Interviewer: What chemical problem does this site pose?

Designer: The target, a winged helix-turn-helix transcriptional regulator from Halobacteriales, presents a largely helical surface where leucine, valine and tyrosine lie among lysines and arginines. Our 93-residue minibinder has to cover nonpolar surface while accommodating the charges beside it. Every structure and binding effect we discuss is computed, not measured.

Interviewer: The target sequence is: MTDCLDDDAPPSAKLVVKVLEYNDEALTQQQISDRTRLSPRTVRSSIKRLKEQGVIEERVYIPDARKQLYTLTDSVQECLQAGETGPESAEAV

The starting binder, our first working design, is: SLDDKMARLRESAINAMFTLPGMTREFDLVLLGAALALNAALAEDAQAPEVQRELKARLSDLRGAHEKAKKEDPGVAKLFAELVREMEEVINQ

Binder R25, in helix 2, rests against target Y22 and E88. How would you classify R25W?

Designer: Affinity-reducing, by prediction. Tryptophan keeps target Y22 but loses E88, although binder F18 gains target L80. The bulky ring may suit this spot less than a polar side chain. R25 stays.

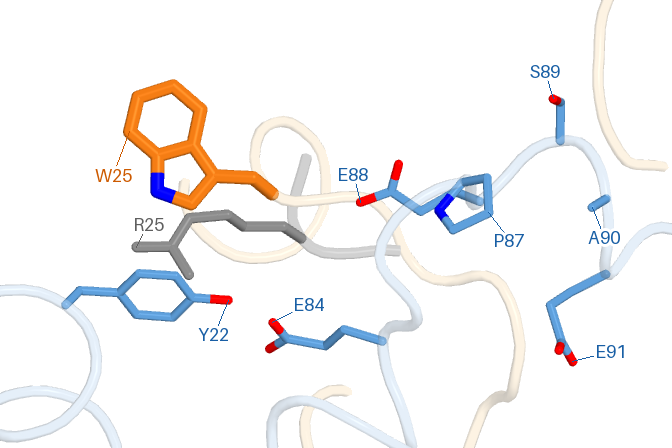
R25W near target Y22, E84 and E88, with the old side chain gray, the new one orange and target residues blue. Dashes in these pictures mark polar contacts in a single prediction; the text goes by what most predictions agree on, which may be fewer bonds.

Interviewer: Binder I14, in helix 1, contacts target P11, K14 and L15, while A40, in binder helix 2, meets target R37. Will the target be bound less tightly after I14R with A40E?

Designer: Yes, far less tightly in the prediction, and no reliable bound arrangement emerges. A charge in I14's nonpolar niche is a plausible cause, but the two effects can't be separated. Neither mutation is kept.

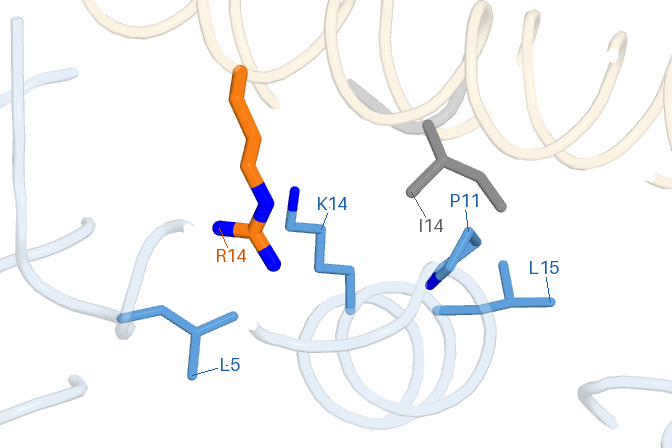
I14R, with the variant laid onto the earlier design's pose, near target L5, P11, K14 and L15.

Interviewer: Binder L36, in helix 2, lies against target L15 and T36. What's the verdict on L36T?

Designer: Favourable: predicted binding improves. Threonine keeps both contacts and adds target R37. Binder L32 now reaches target L15 and V19, and binder R25 hydrogen-bonds to the backbone of target Y22. A shorter side chain may let the helix settle closer. L36T joins the working design.

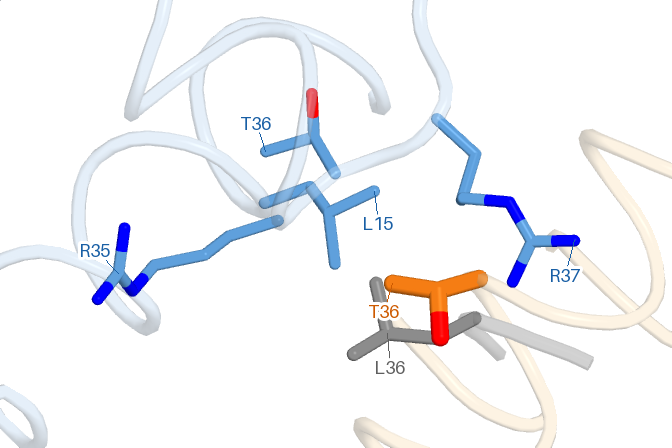
L36T beside target L15, R35, T36 and R37.

Interviewer: Binder F18, in helix 1, sits against target L5, K14 and K18. Should F18N go into the affinity-maturation round?

Designer: No; it seems to undermine predicted binding severely. Asparagine only grazes target K18. A small amide probably can't replace a broad ring lying against leucine and the hydrocarbon stems of two lysines.

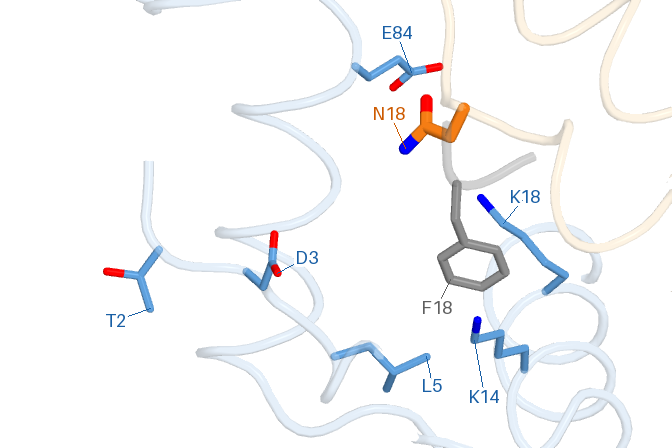
F18N near target L5, K14 and K18.

Interviewer: Back to binder I14 and its contacts with target P11, K14 and L15. Is I14Q enhancing, reducing or neutral?

Designer: Strongly affinity-reducing, as computed, with no dependable placement of the binder. Glutamine is uncharged, so this step suggests that the niche needs isoleucine's nonpolar character or branched shape. I14 stays.

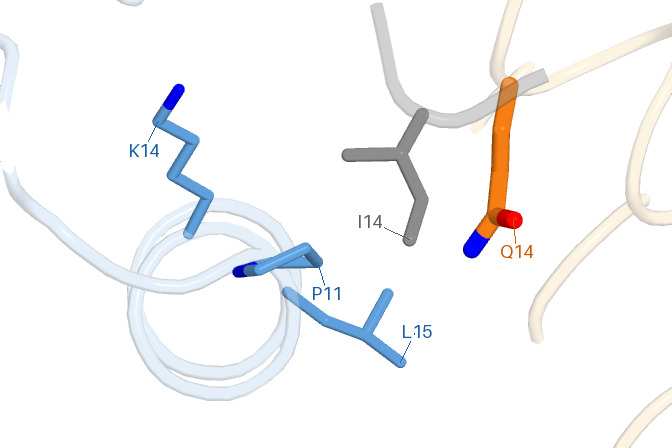
I14Q beside target P11, K14 and L15.

Interviewer: F18L puts leucine where the binder's ring meets target L5, K14 and K18. Will the target be held less tightly?

Designer: Yes, much less tightly, the prediction says. Leucine touches the same three residues and its backbone hydrogen-bonds to that of target T2, while binder A40 gains target R37. Those contacts don't explain the loss; perhaps the flat ring fits more closely. F18 stays.

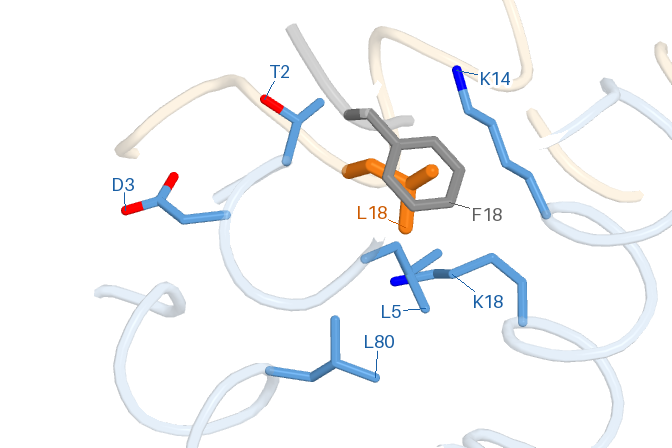
F18L near target T2, L5, K14 and K18.

Interviewer: Binder D28, in helix 2, forms a salt bridge with target K18, and both touches and hydrogen-bonds to target Y22. Your verdict on D28E?

Designer: Neutral. Modelled binding is about the same. Glutamate preserves these interactions, though it lies near the like charges of target E21 and E84. Either acid apparently reaches its partners, and D28 is retained.

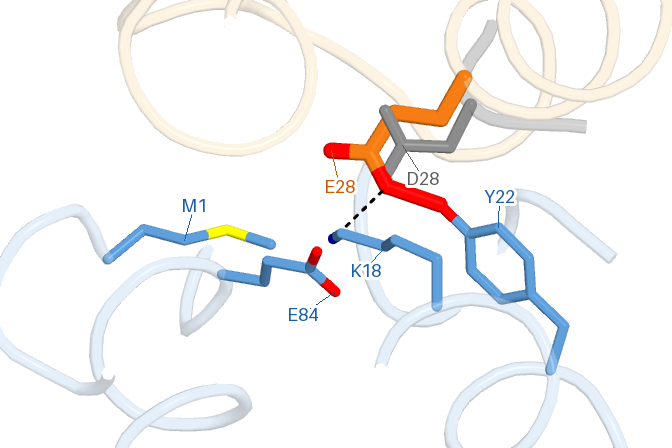
D28E beside target K18, Y22 and E84.

Interviewer: Should F18S be carried forward, with serine replacing the binder's ring against target L5, K14 and K18?

Designer: No; it is expected to weaken binding. Serine hydrogen-bonds to target K18, which probably can't repay the lost packing. That bond might soften the loss, though it is unclear why serine costs less than leucine.

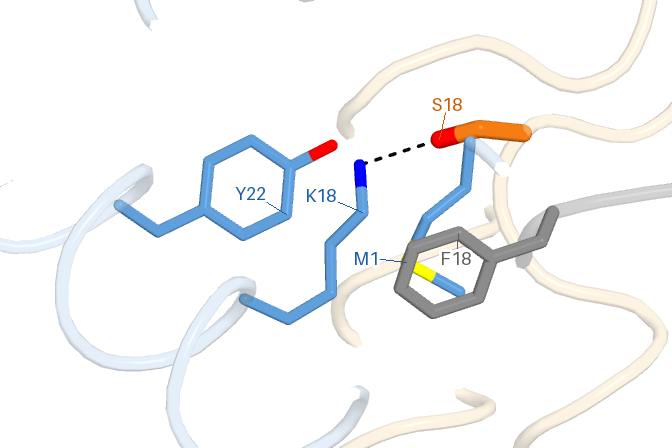
F18S, with the old binder laid onto the new pose, near target M1, K18 and Y22.

Interviewer: Binder R25 currently leans on target Y22 and hydrogen-bonds to its backbone. How does R25N classify?

Designer: Neutral in predicted affinity. Asparagine also touches and hydrogen-bonds to that tyrosine, so arginine's length and charge appear dispensable. With nothing gained, the working design keeps R25.

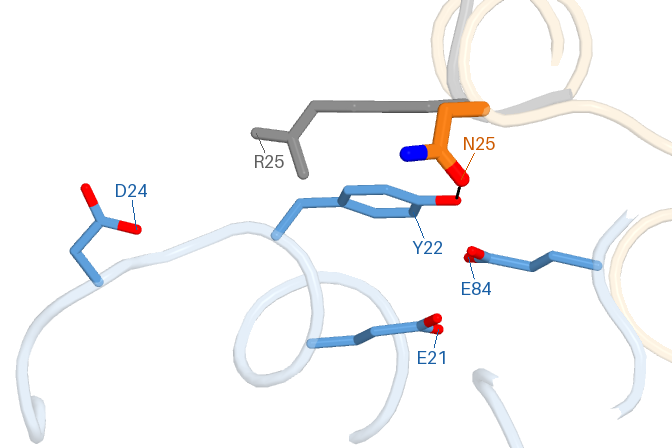
R25N near target E21, Y22, D24 and E84.

Interviewer: In the binder, M17 of helix 1 lies along target K18, and A35 of helix 2 just brushes target L15. Does M17R with A35G loosen binding?

Designer: Yes, predicted binding is far weaker, and the complex has no trustworthy geometry. Arginine might repel target K18, and glycine might destabilize the binder's helix. Either could be responsible, and both are dropped.

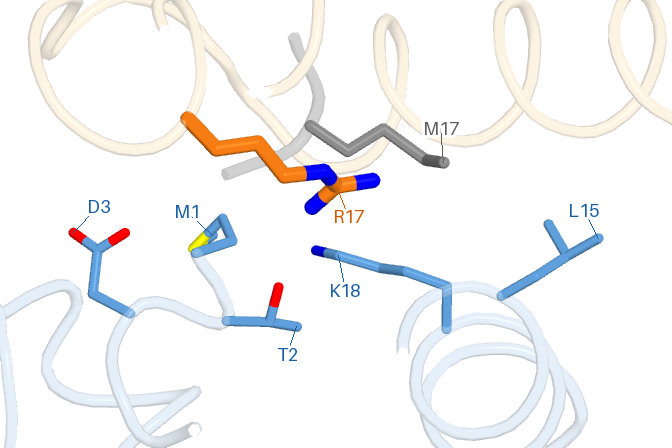
M17R, with the variant laid onto the earlier design's pose, near target M1, L15 and K18.

Interviewer: Binder F18 covers target L5, K14 and K18, and binder A40 now only skims target R37. What's the verdict on F18I with A40M?

Designer: Unfavourable, with much weaker computed binding. Isoleucine meets target M1 and K14, and methionine meets target R37. Binder N15 loses its hydrogen bond to target K14, and binder E54, in helix 3, loses its salt bridge to target R37. Removing the ring is a likely cause, given earlier steps, but methionine may contribute. Neither is kept.

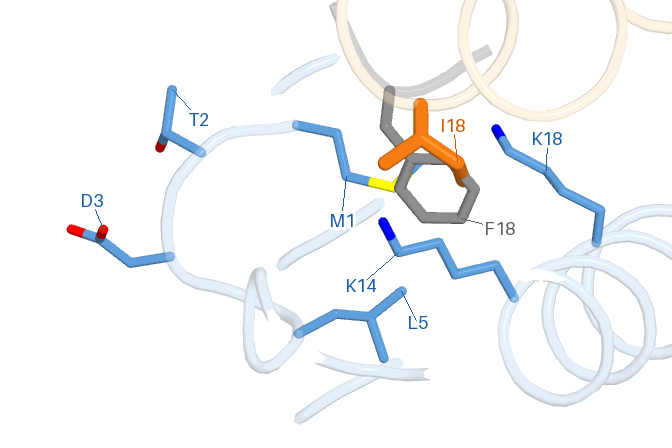
F18I near target M1, L5, K14 and K18.

Interviewer: Binder L20, in a loop, has no consistent target partner, and binder A40 hardly reaches target R37. Should L20Q with A40R go into maturation?

Designer: Yes; the pair seems to boost predicted binding, and both enter the working design. Glutamine lightly touches target T85. Arginine lies against target R37 despite their like charges. Arginines can stack, and glutamine may suit an exposed loop, but neither mutation can be credited alone.

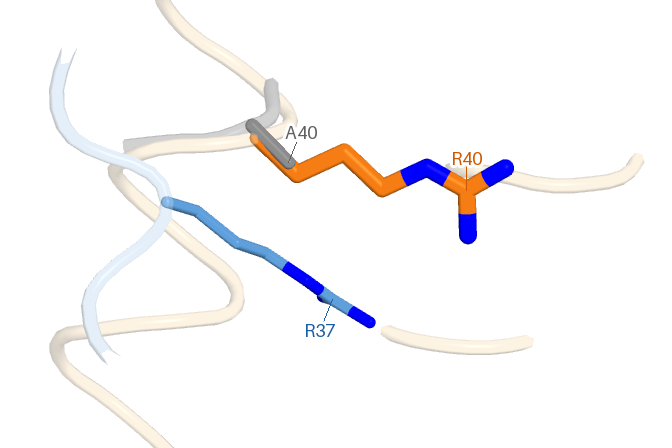
A40R beside target R37.

Interviewer: Binder F18 now contacts target L5, K14, V17, K18 and L80. Which class does F18G fall into?

Designer: Affinity-reducing, by a large predicted margin. Glycine makes only glancing contact with target M1 and T2. Having no side chain, it presumably leaves the patch uncovered, and it may loosen helix 1. F18 stays.

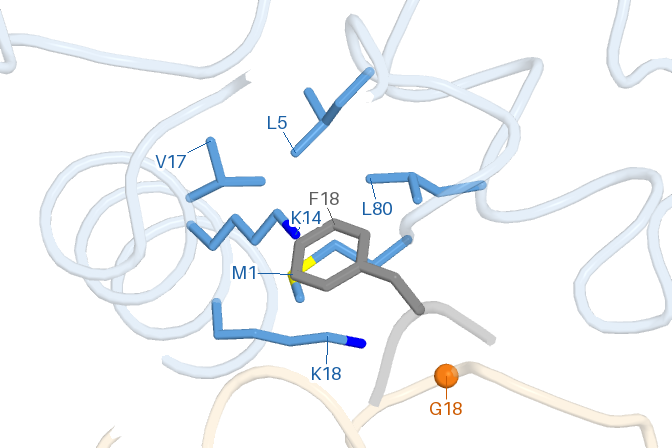
F18G near target L5, K14, V17, K18 and L80.

Interviewer: Binder R25 touches target Y22. Further along helix 2, N39 hydrogen-bonds to the backbone of target T36 and rests on target R37. Is the target bound less tightly after R25W with N39Q?

Designer: Yes, far less tightly as modelled, so both are set aside. Tryptophan finds no lasting contact. Glutamine touches target R37 and L38 without the hydrogen bond, and binder L32 loses target L15. The longer amide may overshoot its partner, but R25W is unfavourable alone too, so the blame is uncertain.

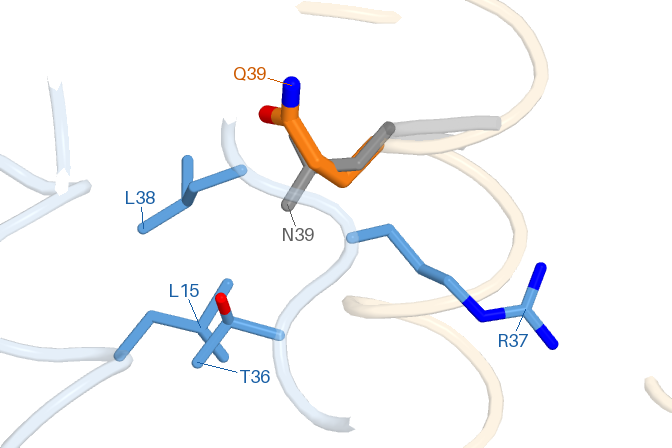
N39Q near target L15, T36, R37 and L38.

Interviewer: Binder T36 sits against L15 and T36 of the target. What's the verdict on T36V?

Designer: Neutral. Predicted binding is essentially unchanged. Valine contacts target T36 and R37. It resembles threonine in shape but lacks the hydroxyl, so compact size probably explains the advantage over leucine. Threonine stays.

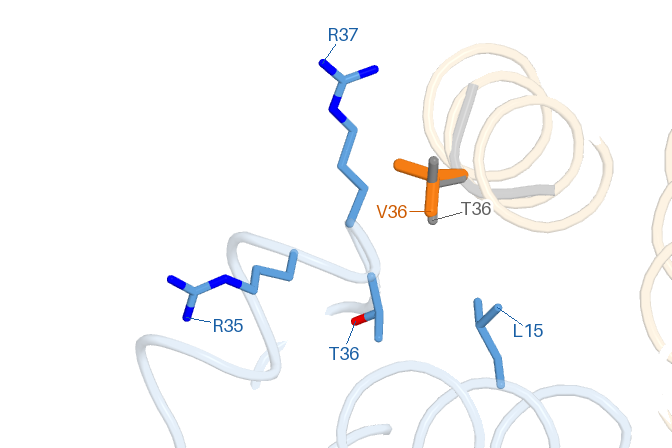
T36V beside target L15, R35, T36 and R37.

Interviewer: Binder L32, in helix 2, touches target L15 and V19. Should L32I go forward?

Designer: Yes; it is predicted to strengthen binding. Isoleucine keeps target L15 and trades V19 for K18 and Y22, while binder A35 settles against target L15. Branching nearer the backbone seems to fit this surface better. L32I joins the working design.

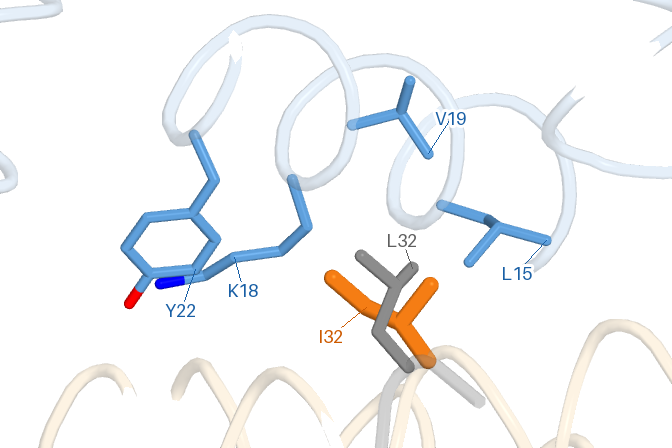
L32I beside target L15, K18, V19 and Y22.

Interviewer: Binder M17 still lies along target K18. How would you classify M17E?

Designer: Sharply affinity-reducing in the prediction. Glutamate forms a salt bridge with target K18, but binder F18 loses target V17, and binder I32 and A35 both lose target L15. The charge pair apparently can't make up for the disturbed nonpolar packing. M17 stays.

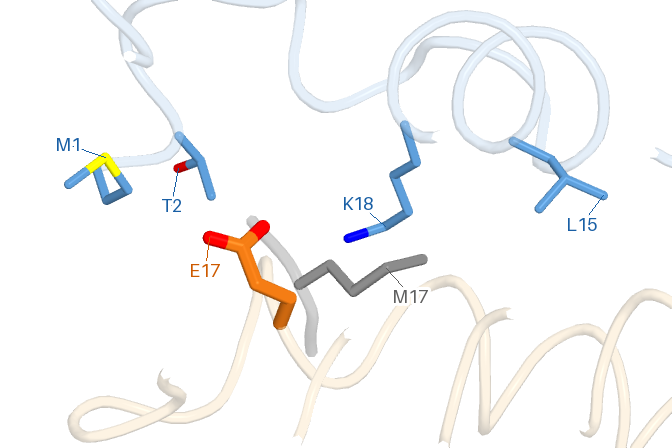
M17E near target M1, T2, L15 and K18.

Interviewer: Binder N15, in helix 1, hydrogen-bonds to target K14. Will the target be bound less tightly after N15D?

Designer: No, about equally tightly, as computed. Aspartate makes a salt bridge with the same lysine, and the cost of shedding water may offset the added attraction. N15 is retained.

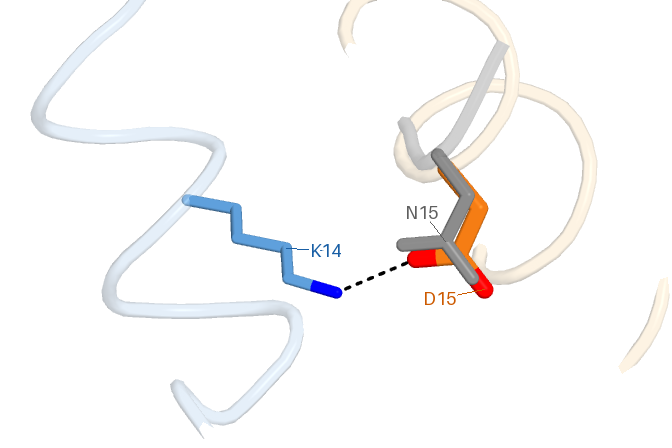
N15D beside target K14.

Interviewer: Which design comes out best overall?

Designer: The one carrying L20Q, L32I, L36T and A40R. It is predicted to bind far better than the start, with a confidently modelled interface. Its sequence is: SLDDKMARLRESAINAMFTQPGMTREFDLVLIGAATALNRALAEDAQAPEVQRELKARLSDLRGAHEKAKKEDPGVAKLFAELVREMEEVINQ

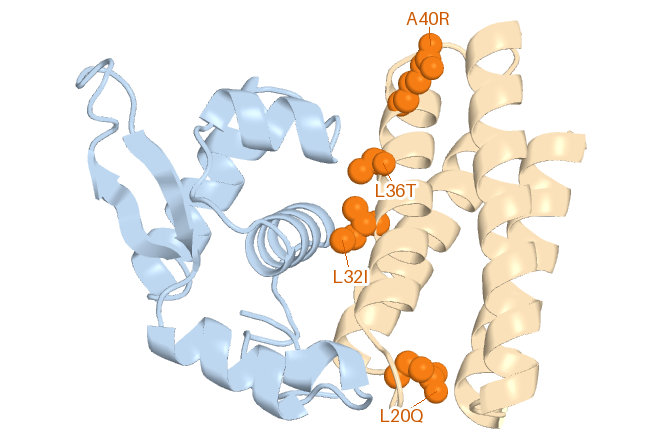
The final complex, with the target pale blue, the binder pale orange and the side chains that differ from the start as orange spheres.

Interviewer: So what does this target want from a binder?

Designer: On binder helix 1, the predictions favor nonpolar side chains: I14 against target P11, K14 and L15, M17 along target K18, and an aromatic F18 across target L5, V17, L80 and both lysine stems.

On binder helix 2, they favor isoleucine at 32 and a compact threonine or valine at 36. Polar contacts allow some choice: either acid at binder 28 for target K18 and Y22, arginine or asparagine at 25, and, back on helix 1, asparagine or aspartate at 15. Binder Q20 and R40 are supported only as a pair, and the case for keeping A35 and N39 also rests on paired mutations.

They disfavor replacing the ring at binder 18, putting polar or charged residues at 14 or 17, and placing tryptophan at 25. Even beside the target's lysines, a new salt bridge looks like a poor trade if it costs packing.